# Nanobody recognition of an Actinomadura MmcQ/YjbR family protein

The target is an MmcQ/YjbR family DNA-binding protein from Actinomadura.

Target sequence: MDEKETERRKARLTEICTGLPEATSEPSGHGPHIVYRARKKTFAWYIDNHHGDDRVALWVKVTLDEQEALVGSDPERFYRAPYMGQHGWVAVRLDLPDVDWEEITELVTESYRLLAPKRLVAQLPA

Starting nanobody, numbered sequentially along the chain: DVQLVESGGGLVQPGGSLRLSCVASGFDFDAYFMGWVRQAPGKGLEWVSEIMENGDGIYADSVKGRFAISRDNAKNTLYLQMNRLKPEDTAVYYCARGEIPGLSLSYAGQGTQVTVSS

Predicted starting complex, target first:
């Protein structure tokens, strides 16, 4: 995946994440990583080349049952987030030929529902 | 303005325990991951543990089950409870601010020495 497409996907993910109530984005670490927070609650990361894995991924939190289902059904696209898997975090590849942005939006929104303050979650459409 | 001040190190026999503390200032402590890295004599930095802003802790395999990371956001303080210490745990332990789980951290304090020997 070329650098221009990588930047377009990063920007599109950022638009999805920051479109949620009071969500912000910040550079994270010493690379092109981004953390997305609702107030002080991290609900997603954009991760580029974690420990030299040559992957670009969205990390989001889901239930442990949903994590197992996603990874089991499509392990090329979904994997347990390094270190964080025991806490329900799943990584979704953003560096494959096709990205299902409706799926990405659903996953981001569900992570937000799990982690953001309840008053902010109540502002989401049903 | 980020300041991290470690304490609680010392000399302890194998099988012993120590509790490290780190007092933080100059940033919004409860909005960040915090963590511990260590440097053994003659070696590079080794990531030890991190704790999310929500209190969920993660650990290197070498310390999992023996170390417990915790935080008190009201006191801007990070802790590392180290149990069943081994000689290979001998290192200077640094408190650090984390942003990406399992990666090198942006800031570190002066460190506290932990020595585990017979």
């Amino acid at each position: 995946m070329d650098e221009k497409e990588t930047e377009r996907r990063k920007a599109r993910l950022t638009e999805i994440c920051t479109g949620l109530p009071e969500a912000t984005s910040e550079p994270s670490g010493h690379g092109p990583h981004i953390v997305y927070r609702a107030r002080k609650k991290t609900f997603a990361w954009y991760i580029d080349n974690h420990h030299g894995d040559d992957r670009v991924a969205l990390w989001v939190k889901v239930t442990l049952d949903e994590q197992e289902a996603l990874v089991g059904s499509d392990p090329e696209r979904f994997y347990r987030a390094p270190y964080m898997g025991q806490h329900g975090w799943v990584a979704v590849r953003l560096d494959l030929p096709d990205v299902d942005w409706e799926e990405i939006t659903e996953l981001v929104t569900e992570s937000y529902r799990l982690l953001a303050p309840k008053r902010l979650v109540a502002q989401l459409p049903a | 303005d980020v300041q991290l001040v470690e304490s609680g190190g010392g000399l302890v026999q194998p099988g012993g325990s120590l509790r490290l503390s780190c007092v933080a200032s100059g940033f919004d402590f409860d909005a960040y991951f915090m963590g511990w890295v260590r440097q053994a004599p003659g070696k590079g930095l080794e990531w030890v543990s991190e704790i999310m802003e929500n209190g969920d802790g993660i650990y290197a395999d070498s310390v999992k089950g023996r170390f417990a990371i915790s935080r008190d956001n009201a006191k801007n303080t990070l802790y590392l409870q180290m149990n069943r210490l081994k000689p290979e745990d001998t290192a200077v332990y640094y408190c650090a601010r984390g942003e990406i789980p399992g990666l090198s951290l942006s800031y570190a304090g002066q460190g506290t020495q932990v020595t585990v020997s017979s």

All structures and binding outcomes here are computed predictions, and none comes from an experiment.

## Variant 1

Glu53Tyr with Asp56Tyr weakens the modelled interaction. In the starting binder, Glu53 hydrogen-bonds to target Thr42, and Asp56 rests against target His87. The variant cannot be placed reliably, but two bulky rings may fit poorly where the acids sit. The starting design remains the parent sequence.

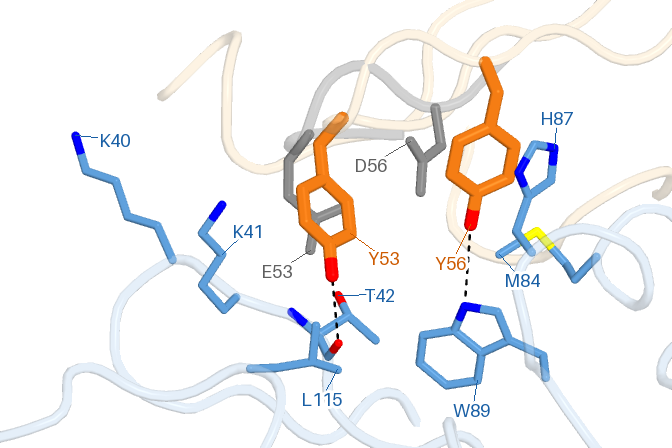
Glu53Tyr and Asp56Tyr near target Thr42 and His87, with old side chains gray, new ones orange and target residues blue. These views use one predicted model apiece and draw its polar contacts as dashes; a bond that most other predictions lack is treated as absent in the text.

## Variant 2

Combining Asp56Ser and Pro101Phe is predicted to be very harmful. Binder Pro101 nestles against target Trp45, Trp59 and Met84 while its backbone bonds to target His50. Phenylalanine may be too large there, although the binding mode is uncertain and replacing Asp56, beside target His87, could also contribute.

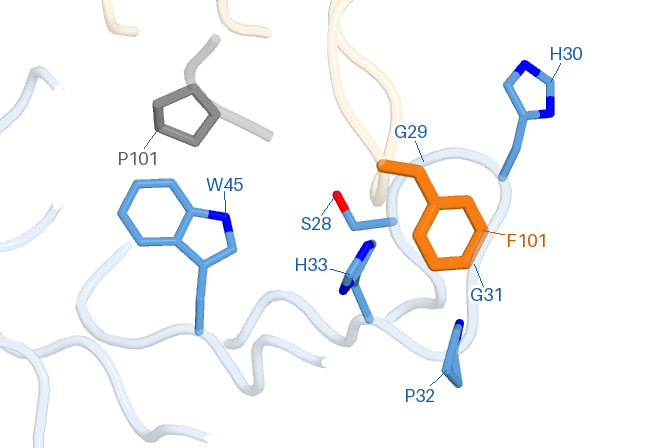
Pro101Phe overlaid on the parent pose, near target His33 and Trp45.

## Variant 3

Computed binding goes down with Glu53Gln, Pro101Met and Gly102Tyr. The original residues hydrogen-bond to target Thr42, His50 and His51, respectively. With three attachment points altered and no dependable structure, the cause cannot be assigned.

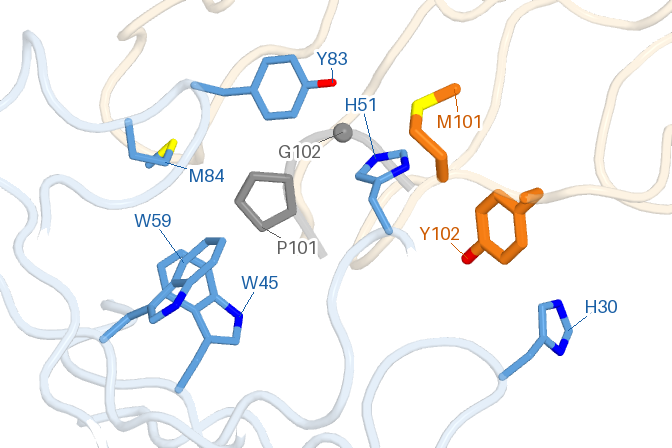
Pro101Met and Gly102Tyr overlaid on the parent pose, near target Trp45, His51, Trp59 and Tyr83.

## Variant 4

With Phe33Asn, Met52Leu and Gly57His, the modelled interaction gets much stronger. Asn33 only grazes target Trp45, where phenylalanine packed, and Leu52 keeps target Met84 but leaves Trp89. His57 adds packing against target His87 to the existing backbone bond.

Binder Asp56 also gains a hydrogen bond to target Trp89, perhaps because smaller side chains at 33 and 52 let the loop settle differently. Some contacts with target Arg37, Lys40 and Thr42 are lost. No single change can take the credit, and all three enter the parent sequence.

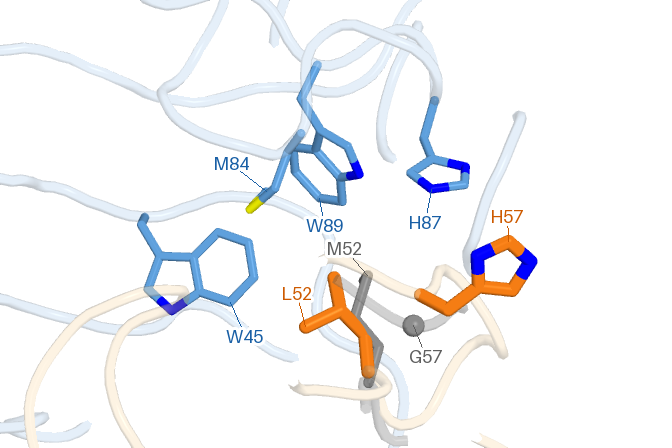
Met52Leu and Gly57His beside target Met84, His87 and Trp89.

## Variant 5

The set Glu53Asp, Asn54Asp and His57Gly is computed to be unfavorable. Asp54 forms a salt bridge with target Lys61, but position 53 loses its bridge to target Lys41, and Gly57 gives up packing on target His87. The hydrogen bonds from binder Asp56 to target Trp89 and binder Glu99 to target Gly29 also disappear. The new ion pair apparently cannot offset these losses.

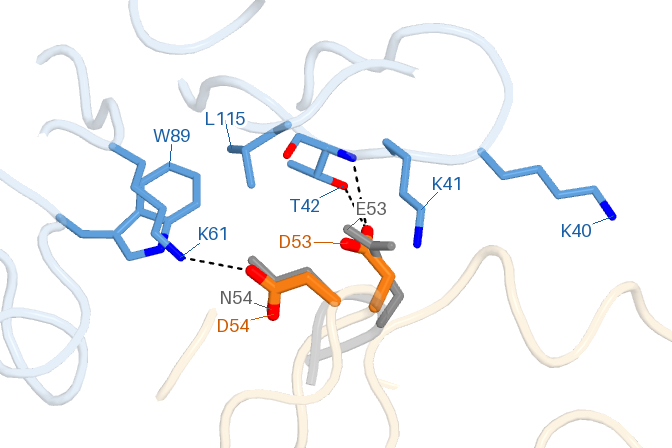
Glu53Asp and Asn54Asp near target Lys41, Thr42 and Lys61.

## Variant 6

The modelled interface deteriorates sharply with Asn54Ser and Asp56Thr. Binder Asp56 both pairs with target Lys61 and hydrogen-bonds to target Trp89, whereas Thr56 merely lies against target Met84 and His87. Ser54 loses only marginal contacts, so the missing carboxylate is the likelier cause.

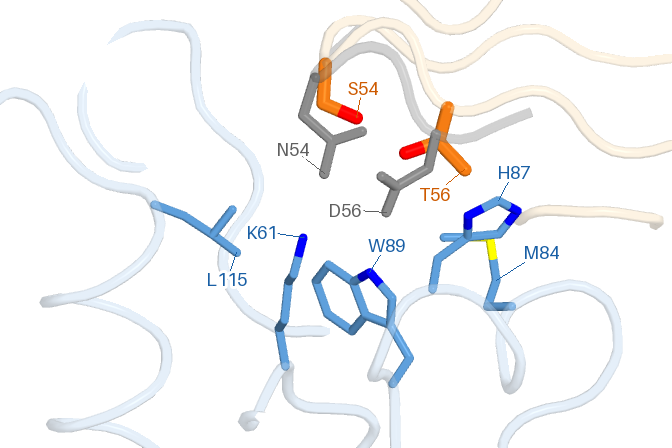
Asp56Thr and Asn54Ser among target Lys61, His87 and Trp89.

## Variant 7

Ile58Met, Glu99Leu and Pro101Phe send computed binding far down. In the parent sequence, Ile58 covers target Tyr83 and Met84, Glu99 bonds to the backbone of target Gly29, and Pro101 meets target Trp45 and Trp59. No trustworthy pose emerges, but a second large loss with Phe101 fits the idea of crowding.

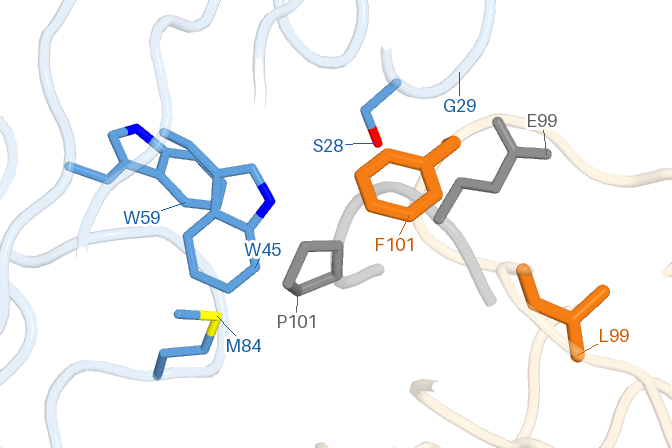
Pro101Phe and Glu99Leu overlaid on the parent pose, near target Gly29, Trp45 and Trp59.

## Variant 8

Ala31Met together with Glu53Asp is predicted to be helpful. The longer Met31 reaches target Arg37 as well as Lys40, plausibly lying along their hydrocarbon stems. Asp53 trades the salt bridge with target Lys41 for a backbone hydrogen bond and adds a bond to target Thr42. Both changes join the parent sequence.

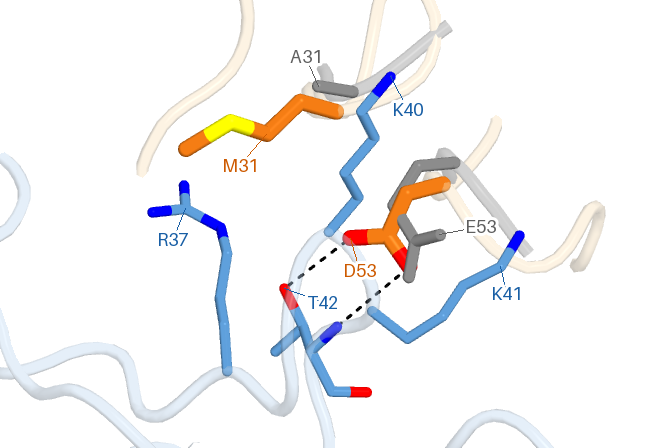
Glu53Asp and Ala31Met beside target Arg37, Lys40, Lys41 and Thr42.

## Variant 9

The modelled interaction gets much weaker with Asp30Met, Asn54Glu and Leu103Arg. These remove an acid paired with target Lys40 and put charges where neutral side chains meet target Leu115, His50 and His51. The resulting complex is too uncertain to show which matters most.

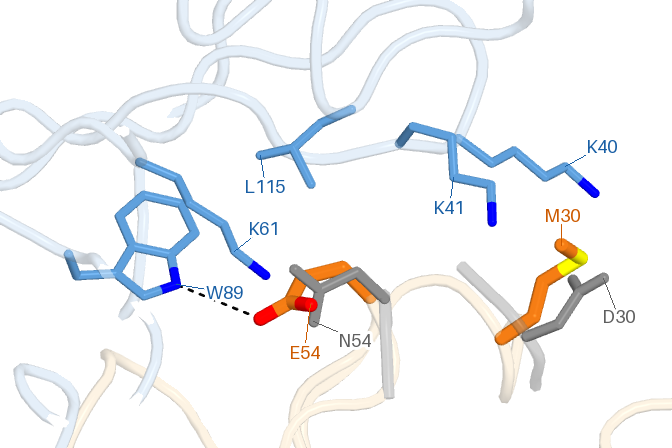
Asn54Glu and Asp30Met near target Lys40, Lys61 and Leu115.

## Variant 10

Leu52Met, Asn54Asp and His57Thr are computed to be strongly unfavorable together. Position 52 shifts from target Trp89 to Met84, while Thr57 keeps the backbone bond to target His87. Asp54 leaves target Leu115 for Lys61, and binder Asp56 again loses its bond to target Trp89. The two neighboring acids may be competing for one lysine.

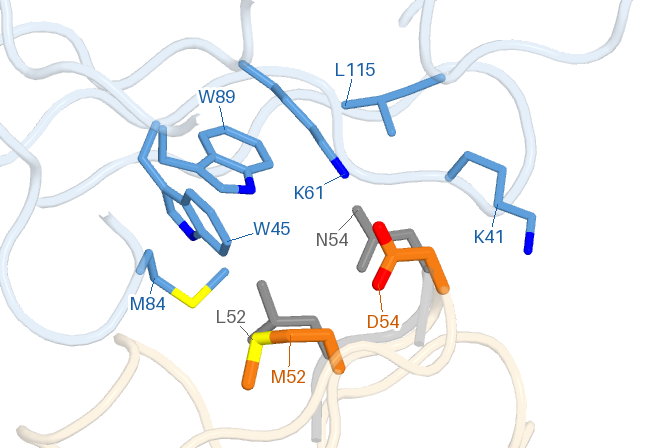
Asn54Asp and Leu52Met among target Lys61, Met84, Trp89 and Leu115.

## Variant 11

With Asp56Lys, His57Gln and Gly102Ala, computed binding drops steeply. Positions 57 and 102 use their backbones to hold target His87 and His51 in the parent sequence, while Asp56 pairs with target Lys61. Reversing that charge suggests repulsion, though no reliable geometry confirms it.

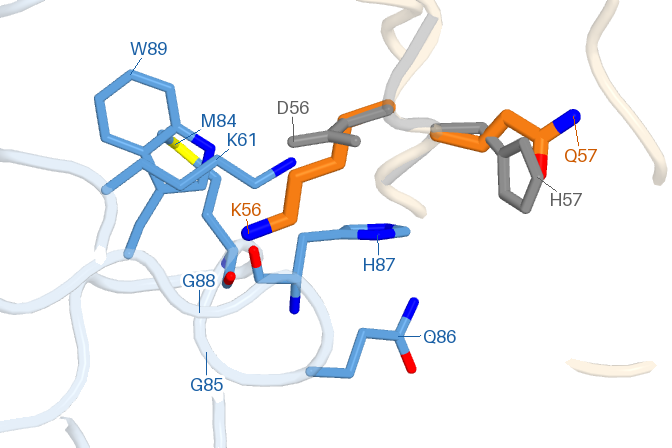
Asp56Lys and His57Gln overlaid on the parent pose, near target Lys61, His87 and Trp89.

## Variant 12

Asn54Val, Glu99Leu and Pro101Val make the modelled interface deteriorate greatly. Val54 keeps target Leu115 and adds Lys41, but Leu99 leaves target Ser28 and Gly29 for Glu26 and a backbone bond to Trp45. Val101 retains target Trp59 and Met84 but loses packing on Trp45. The binder loop may need proline's rigidity, glutamate's polarity or both.

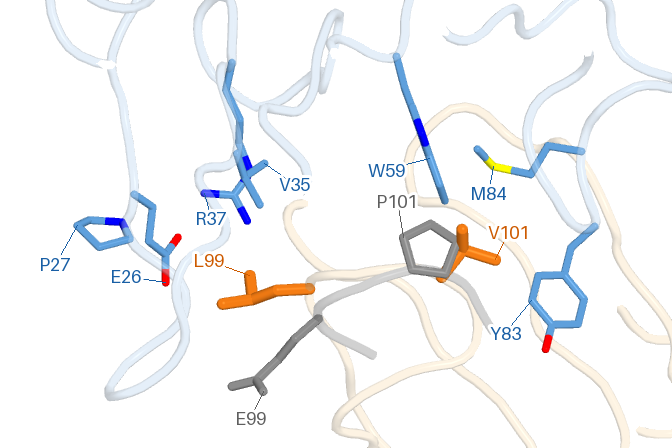
Pro101Val and Glu99Leu near target Glu26, Trp59 and Met84.

## Variant 13

Asp30Gln with His57Leu is predicted to be harmless, leaving computed binding about level. Gln30 touches target Lys40 without the former salt bridge, suggesting that this ion pair is dispensable. Leu57 preserves the backbone bond to target His87. Neither change is carried forward.

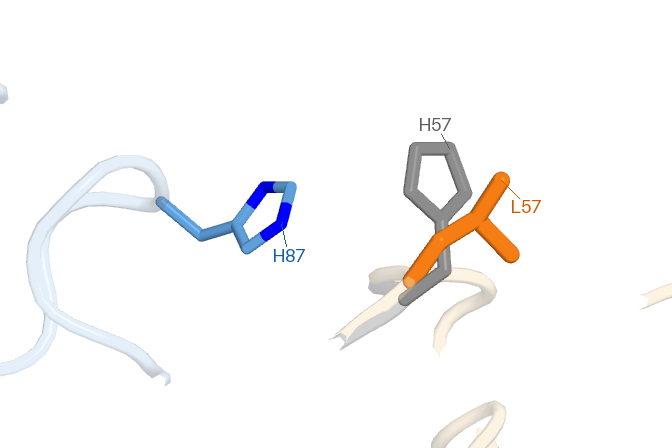
His57Leu beside target His87.

## Variant 14

A far weaker modelled interaction follows Asn33Tyr, Asp53Leu and Leu103Tyr. Leucine's side chain cannot reproduce the hydrogen bonding of Asp53 to target Thr42, and the tyrosines add bulk near target Trp45, His50 and His51. Without a credible pose, both explanations remain tentative.

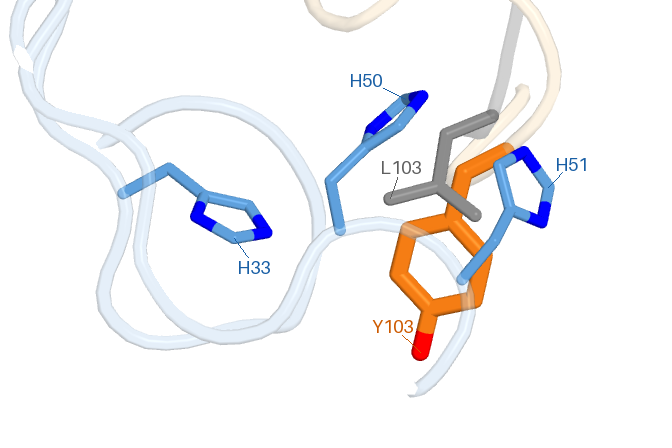
Leu103Tyr near target His33, His50 and His51.

## Variant 15

Asn54Asp, His57Gly and Ser106Gly lower computed binding. Gly57 keeps its backbone bond, and position 106 has no lasting target contact in either form. Asp54 again bridges to target Lys61, while binder Leu52 and Asp56 lose their hold on target Trp89. The repetition points to Asp54 as the probable liability.

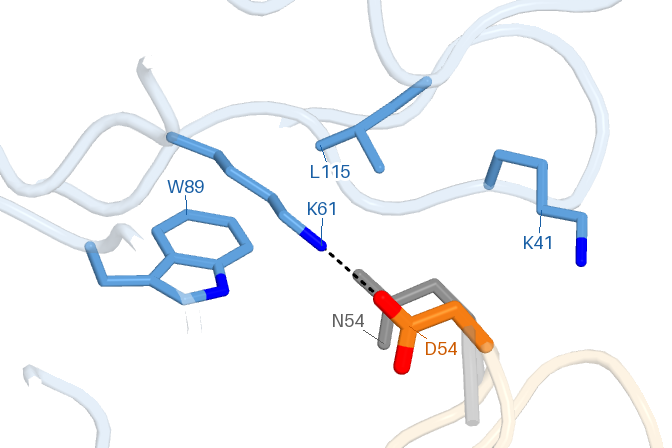
Asn54Asp among target Lys41, Lys61, Trp89 and Leu115.

## Variant 16

The modelled interface improves with Tyr32Ala, His57Gly and Gly102Tyr. Ala32 gives up only a glancing contact with target Arg37, and Gly57 still bonds to target His87. Tyr102 keeps the backbone bond to target His51 and lays its ring against target His50, His51 and Tyr83.

Nearby, binder Glu99 rearranges its bonding to target Ser28 and gains a backbone bond to Trp45, while binder Leu103 reaches target His33. Aromatic packing is a plausible source of the gain, which would implicate the companions of Tyr102 in variant 3. All three changes pass into the parent sequence.

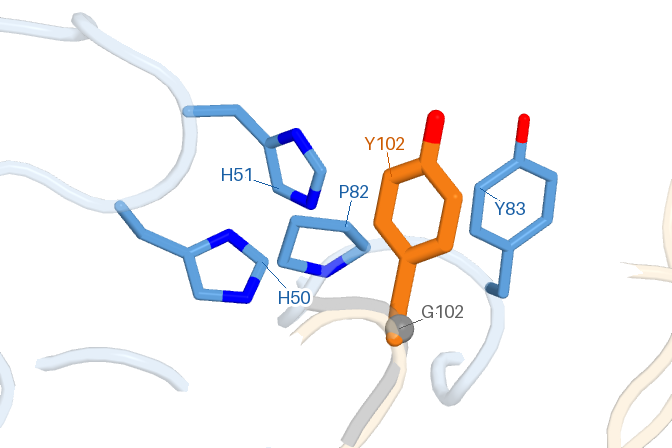
Gly102Tyr beside target His50, His51, Pro82 and Tyr83.

## Variant 17

Ile58Val plus Ser104Gln is computed to be highly unfavorable. The shorter Val58 still meets target Tyr83 and Met84, and Gln104 replaces packing on target His30 with a hydrogen bond to its backbone. These contacts do not explain so large a loss.

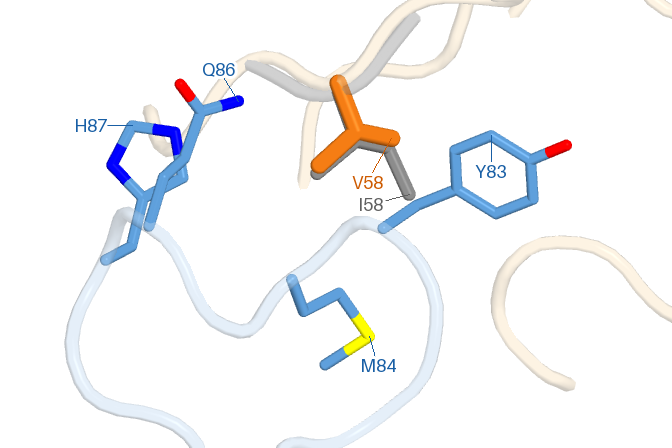
Ile58Val near target Tyr83 and Met84.

## What the target wants from a binder

Variant 16 is the best design overall, with predicted binding far stronger than at the start. It carries Ala31Met, Tyr32Ala, Phe33Asn, Met52Leu, Glu53Asp and Gly102Tyr.

Final sequence: DVQLVESGGGLVQPGGSLRLSCVASGFDFDMANMGWVRQAPGKGLEWVSEILDNGDGIYADSVKGRFAISRDNAKNTLYLQMNRLKPEDTAVYYCARGEIPYLSLSYAGQGTQVTVSS

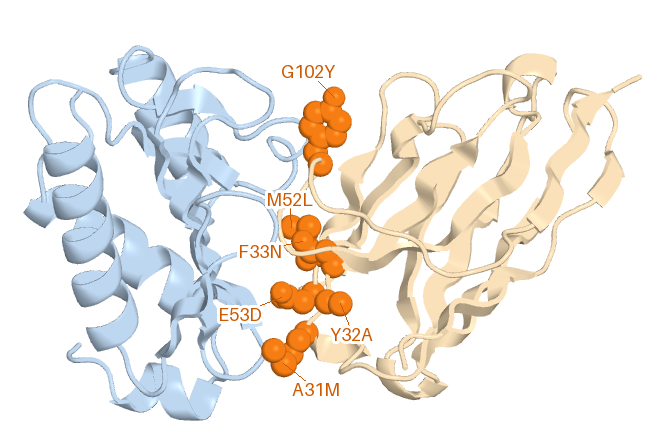
The final complex, with the target pale blue, the binder pale orange and side chains that differ from the start as orange spheres.

Because every variant combines changes, preferences at single positions are inferences. The predictions favor a binder loop that fits the target's aromatic surface: compact Pro101 against target Trp45, Trp59 and Met84, with Ile100, Tyr102 and Leu103 covering the nearby target histidines and polar Glu99 bonding to target Ser28 and Gly29.

They also favor precisely placed acids, with Asp56 at target Lys61 and Trp89, Asp53 at target Thr42, and neutral Asn54 between them. Binder Ile58 covers target Tyr83 and Met84, Met31 reaches target Arg37 and Lys40, and Asn33 and Leu52 accompany the largest gain. Position 57 bonds through its backbone and accepts several side chains, while position 30 can do without its charge.

The predictions disfavor replacing Pro101 or Asp56, adding an acid at 54, and putting hydrophobic side chains at 53 or 99.